The binder covered a patch of large ribosomal subunit protein uL23, from the PVC group of bacteria, where a helix end, a short strand and the C-terminal tail came together.

Target sequence: MKHAGIIRKVQITEKGTKLACENQYILEVAPKANKIEIKSAVEKYFGVHVLAVRTQNYKGTLRTLKNRRVVRDSGWKRAIVTVKAGERIESVS

Starting antibody Fv: VH: EVQLVESGGGLVQPGGSLRLSCEASEIIEYYYQMNWVRQAPGKGLEWVSIIGFDDITNYADSVKGRFTISRDNSKNTMYLQMNSLRAEDTAVYYCARLTSVTEDNFWGQGTLVTVSS VL: QSVLTQPPSVSAAPGQKVTISCSGSSSIMGRSSLSWYQQLPGTAPKLLIYDNNKRASGIPDRFSGSKSGTSATLGITGLQTGDEADYYCGTYDSISNVWVFGGGTKLTVL

The target's helix ended in E43, K44, Y45 and F46, then turned into a loop through G47, V48 and H49. Nearby lay the strand from R8 to V10 and the tail from G86 onward. HC and LC mark the binder's heavy and light chains, each numbered sequentially, and unprefixed contact partners belong to the target. All structures and binding outcomes here were computed, not measured.

## Design 1

HC F53Y/T102G was predicted to be strongly affinity-reducing relative to the start. HC F53 had rested against the target's I7, R8, K9, V10 and F46, while HC T102 only grazed K44. The variant could not be placed reliably, so the cause stayed unclear.

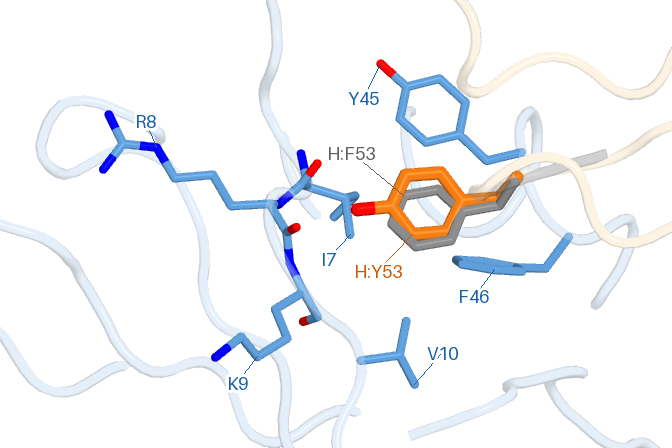
HC F53Y (old side chain gray, new orange) is overlaid on the earlier pose beside target I7, V10 and F46 (blue). In every panel, a dashed line is a polar contact in that particular model; the text goes by what most predictions agree on, which may be fewer bonds.

## Design 2

With HC E29D/HC I56R/LC N97R, the predicted grip on the target tightened. Both arginines formed salt bridges with E90, where neutral side chains had merely touched it, and HC D29 gained a hydrogen bond to Y45. Charge pairing plausibly helped, though the effects could not be separated. This became the running best.

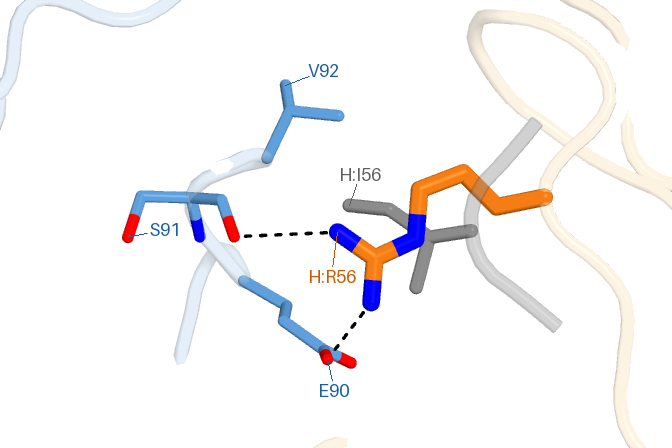
HC I56R is shown with target E90, S91 and V92.

## Design 3

LC R31Y/S94Y left the modelled interaction about as strong as before. LC Y31 touched G86, as arginine had. LC Y94 traded a hydrogen bond to the R88 backbone for one to the G47 backbone and lay against V48, E87 and R88. Losses at HC Q33 and LC S33 may have offset this, and the running best stood.

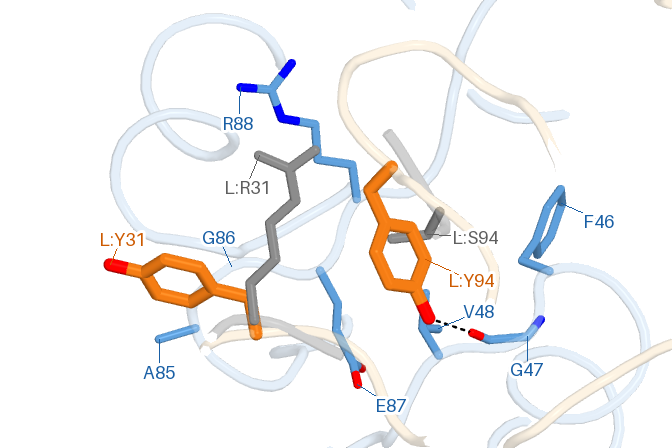
LC S94Y/R31Y is shown with target G47, G86 and R88.

## Design 4

Had HC R56Y/LC R31W/LC S33L been adopted, the target would have been held far more weakly, the prediction indicated. The replacements removed groups that had paired with E90 and hydrogen-bonded to H49, and put a bulky ring near G86. No dependable pose emerged to show which mattered.

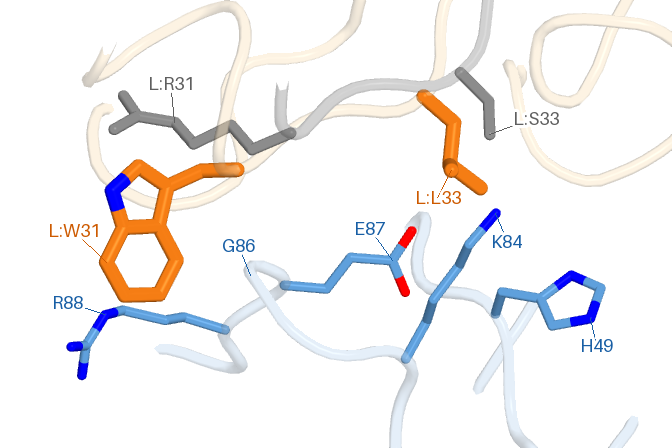
LC R31W/S33L is shown with target H49 and G86.

## Design 5

What happened with HC V101I/LC S33A/LC R97S was that predicted binding fell sharply. HC V101 had nestled against E43, G47, V48 and H49, perhaps leaving little room for isoleucine. The LC replacements removed a hydroxyl that bonded to H49 and a charge that paired with E90. The new arrangement was unresolved.

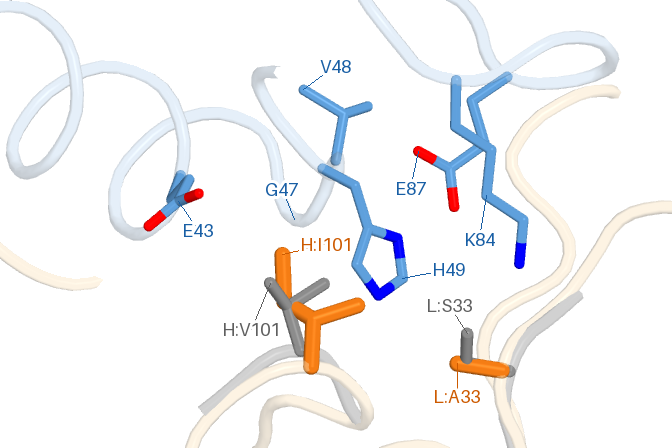
HC V101I/LC S33A is overlaid on the earlier pose near target G47, V48 and H49.

## Design 6

HC Y31H/HC D104S/LC S94Y came out as strongly affinity-reducing in the prediction, with no trustworthy pose. HC Y31 had touched A4 and Y45, and HC D104 had formed a salt bridge with K44. Because LC S94Y had been tolerated in design 3, suspicion leaned toward the HC replacements.

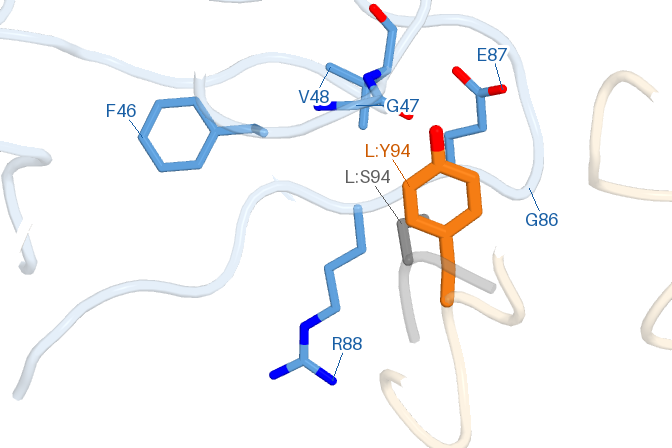
LC S94Y is overlaid on the earlier pose near target G47 and R88.

## Design 7

The grip of the HC Y31F/Q33W variant loosened greatly in the model. HC Y31 lost only a hydroxyl, whereas HC Q33, set against Y45 and F46, gave way to a much larger ring. Crowding was plausible, but the pose was too uncertain to confirm it.

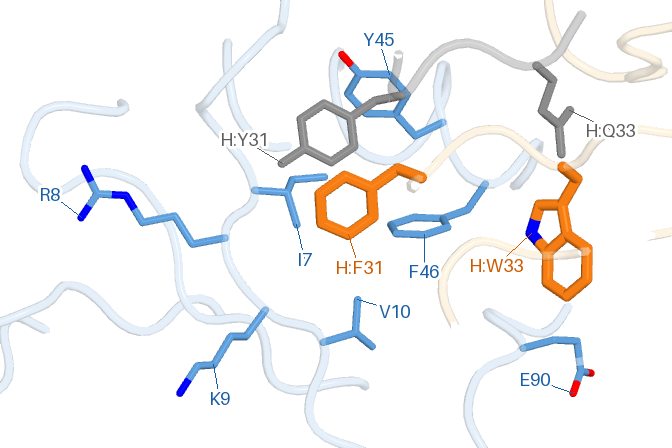
HC Y31F/Q33W is shown with target Y45 and F46.

## Design 8

Due to HC Q33R/T99N, the predicted interaction was reinforced. HC R33 kept glutamine's contact with Y45 and F46 and added hydrogen bonds to their backbones. HC N99 bonded to the backbone of E43 and K44, where threonine had made no lasting contact. A helix end exposes carbonyl oxygens, which probably suited these hydrogen-bond donors. Despite losing the salt bridge from HC D104 to K44, this became the running best.

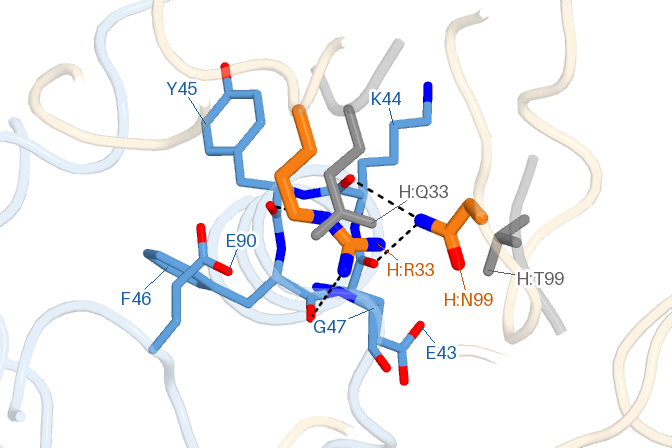
HC Q33R/T99N is shown with target E43, K44, Y45 and F46.

## Design 9

Had HC D29S/Y31V been adopted, the target was expected to be held about equally tightly. Serine gave up aspartate's contacts with A4 and Y45. Valine still touched Y45 but lost tyrosine's hydrogen bond to the I7 backbone. These contacts seemed dispensable, though the running best was retained.

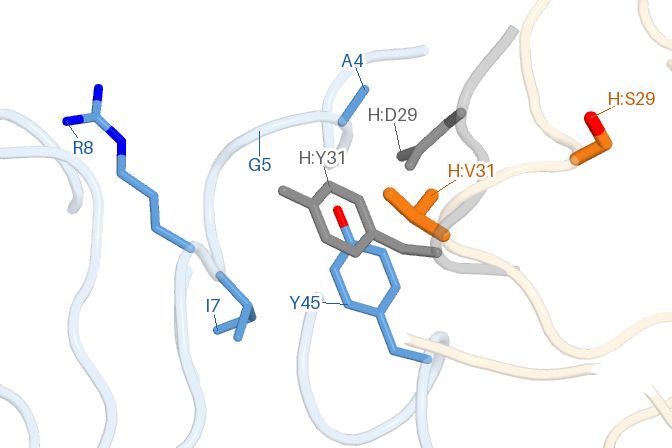
HC Y31V/D29S is shown with target A4, I7 and Y45.

## Design 10

With HC D29E/HC V101P/LC S94V, computed binding went down steeply. HC E29 still bonded to Y45, and proline preserved valine's contacts with G47, V48 and H49. LC V94, however, lost serine's hydrogen bond to the R88 backbone, and LC R31 now sat near the like-charged R88. Those changes may have hurt, as may proline's constraint on the loop.

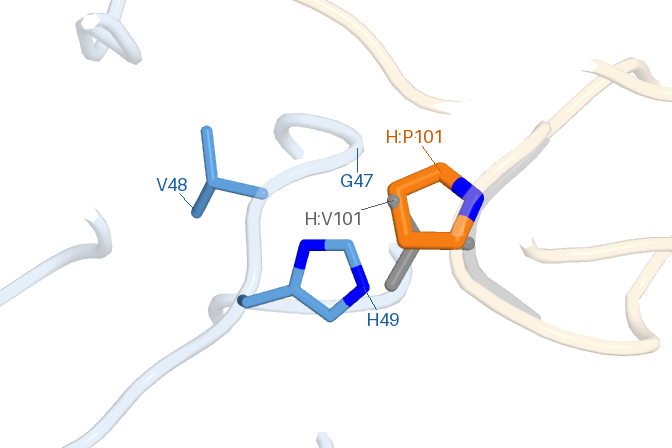
HC V101P is shown with target G47, V48 and H49.

## Design 11

The prediction marked HC V101G/LC D51Y as strongly affinity-reducing. Both original residues had touched H49, valine through nonpolar contact and aspartate with a hydrogen bond. Removing one side chain and enlarging the other may have spoiled that fit, but no credible pose was found.

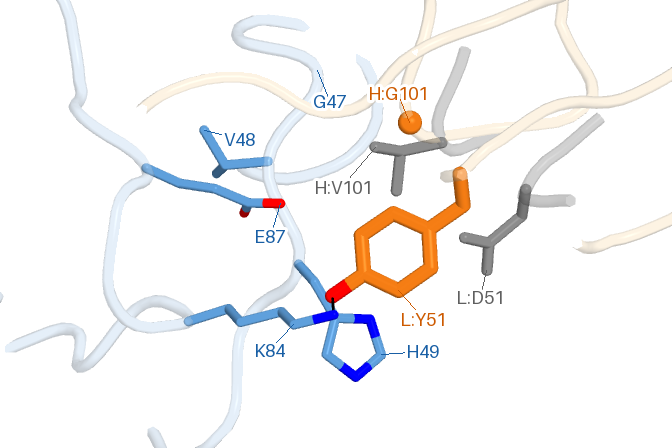
LC D51Y/HC V101G is shown with target G47, V48 and H49.

## Design 12

With HC R56Y/N99S/T102S, the modelled grip loosened considerably. HC R56, by then bonded to the S91 backbone, became a tyrosine that only brushed E90. HC S99, probably too short, lost asparagine's bonds to the helix end, and HC S102 lost threonine's contact with E43.

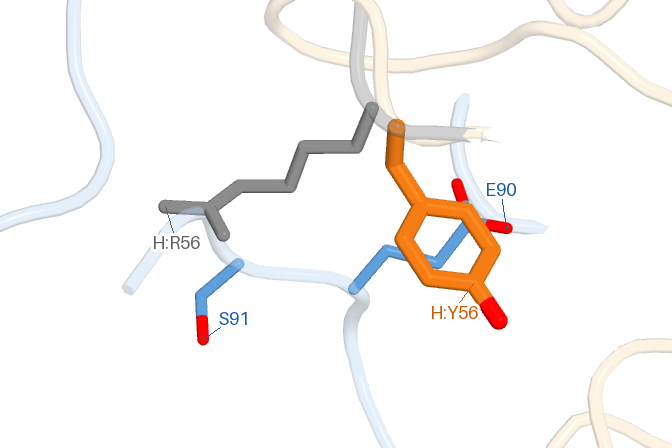
HC R56Y is shown with target E90 and S91.

## Design 13

Due to HC F53Y/LC R97E, the computed interaction was undermined. Tyrosine gained a hydrogen bond to the V10 backbone but lost phenylalanine's contact with I7. LC E97 still touched E90, now setting acid against acid, a likely cost. Backbone bonds from HC R33 to Y45 and HC R56 to S91 also disappeared.

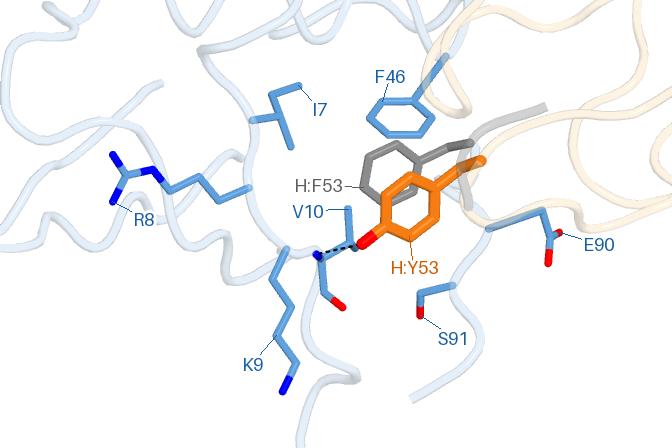
HC F53Y is shown with target I7, V10 and F46.

## Design 14

Had HC Y32D/F53V been adopted, the predicted hold would have been far weaker. Aspartate formed a salt bridge with K44, where tyrosine had simply leaned, but HC R97 also came near that like-charged lysine. Valine kept F46 and gained a backbone bond to E90, yet lost I7 and V10. The new polar contacts apparently could not replace the rings.

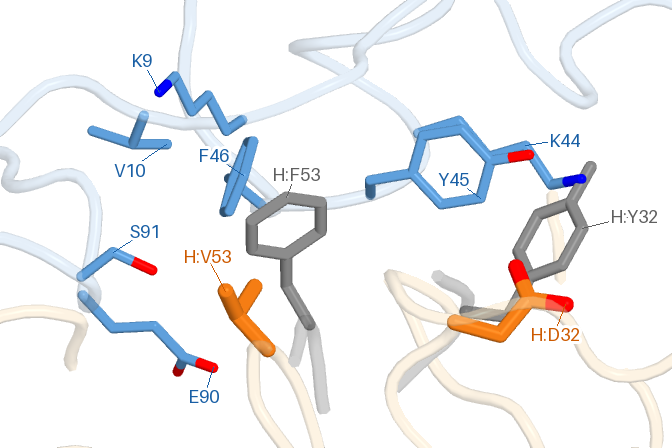
HC F53V/Y32D is shown with target V10, K44, F46 and E90.

## Design 15

What happened with HC R33I/LC R31N was that predicted binding went down. LC N31 still touched G86, and isoleucine still lay against Y45 and F46, but it could not supply arginine's hydrogen bonds to their backbones. That loss seemed the likelier cause.

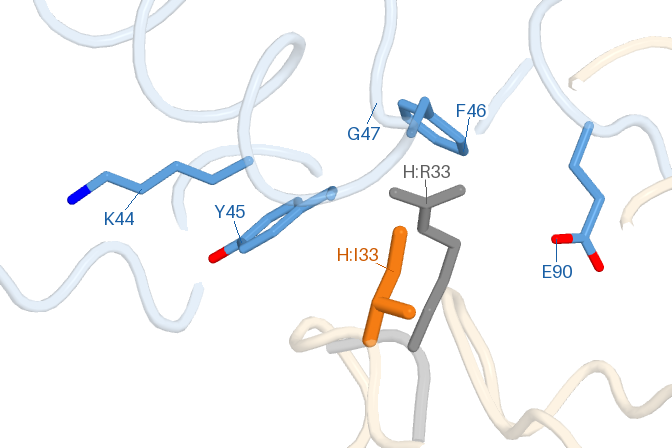
HC R33I is shown with target Y45 and F46.

## Design 16

HC Y31S/T102I was predicted to be affinity-enhancing. Serine kept contact with Y45 but let go of I7, as valine had in design 9. Isoleucine extended threonine's contact with E43 to K44, perhaps covering the nonpolar stems of those charged side chains. The pair entered the running best.

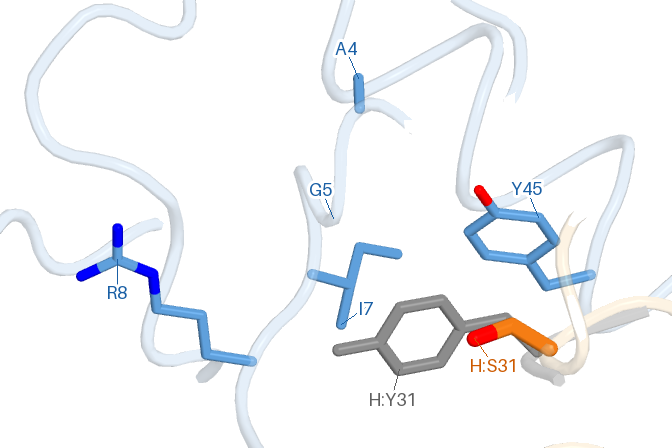
HC Y31S is shown with target I7 and Y45.

## Design 17

The computed grip of the HC R33Y/F53P/V101A variant loosened drastically. It gave up the arginine bonded to the Y45 backbone, the ring against I7, V10 and F46, and part of the side chain against G47, V48 and H49. Without a reliable pose, their shares were unknown.

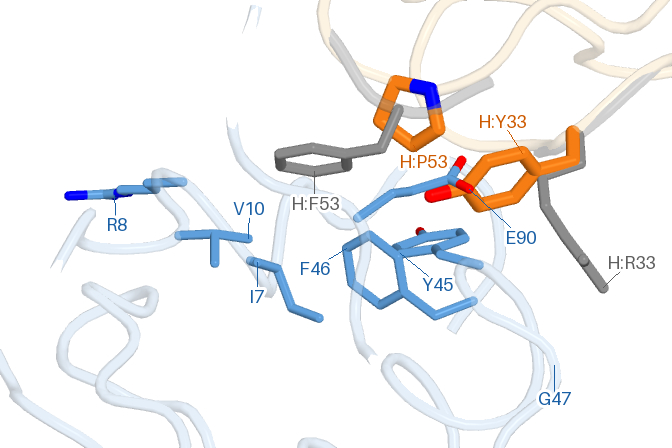
HC R33Y/F53P is overlaid on the earlier pose near target V10, Y45 and F46.

## What the predictions favored

Design 16 was the overall best, carrying HC E29D/Y31S/Q33R/I56R/T99N/T102I and LC N97R. It was predicted to bind far better than the start, with moderate confidence in its interface.

Final sequence: VH: EVQLVESGGGLVQPGGSLRLSCEASEIIDYSYRMNWVRQAPGKGLEWVSIIGFDDRTNYADSVKGRFTISRDNSKNTMYLQMNSLRAEDTAVYYCARLNSVIEDNFWGQGTLVTVSS VL: QSVLTQPPSVSAAPGQKVTISCSGSSSIMGRSSLSWYQQLPGTAPKLLIYDNNKRASGIPDRFSGSKSGTSATLGITGLQTGDEADYYCGTYDSISRVWVFGGGTKLTVL

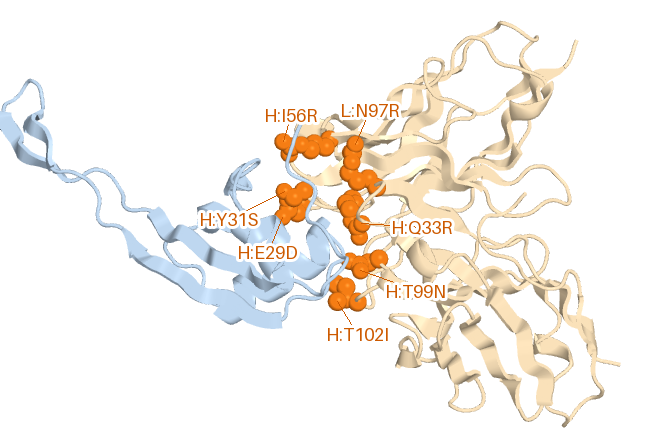
The final complex is shown with the target pale blue, the binder pale orange and the side chains changed from the start as orange spheres.

Replacements always came in groups, so single-position lessons remained inferences. At the target's helix end, E43 to F46, the predictions favored backbone hydrogen-bond donors, HC R33 and N99, flanked by nonpolar contact from HC Y32 and I102. They favored phenylalanine at HC 53 against I7, V10 and F46, and valine at HC 101 against G47 to H49, with LC D51 bonded to H49.

Along the target's tail, they favored a residue at LC 94 able to bond to backbone, and arginines at HC 56 and LC 97 near E90, although their salt bridges did not persist in the final model. HC 29 and 31 tolerated small side chains. The predictions argued against like charges near E90, R88 or K44, against losing the donors at the helix end, and against disturbing the fit at HC 53 and 101.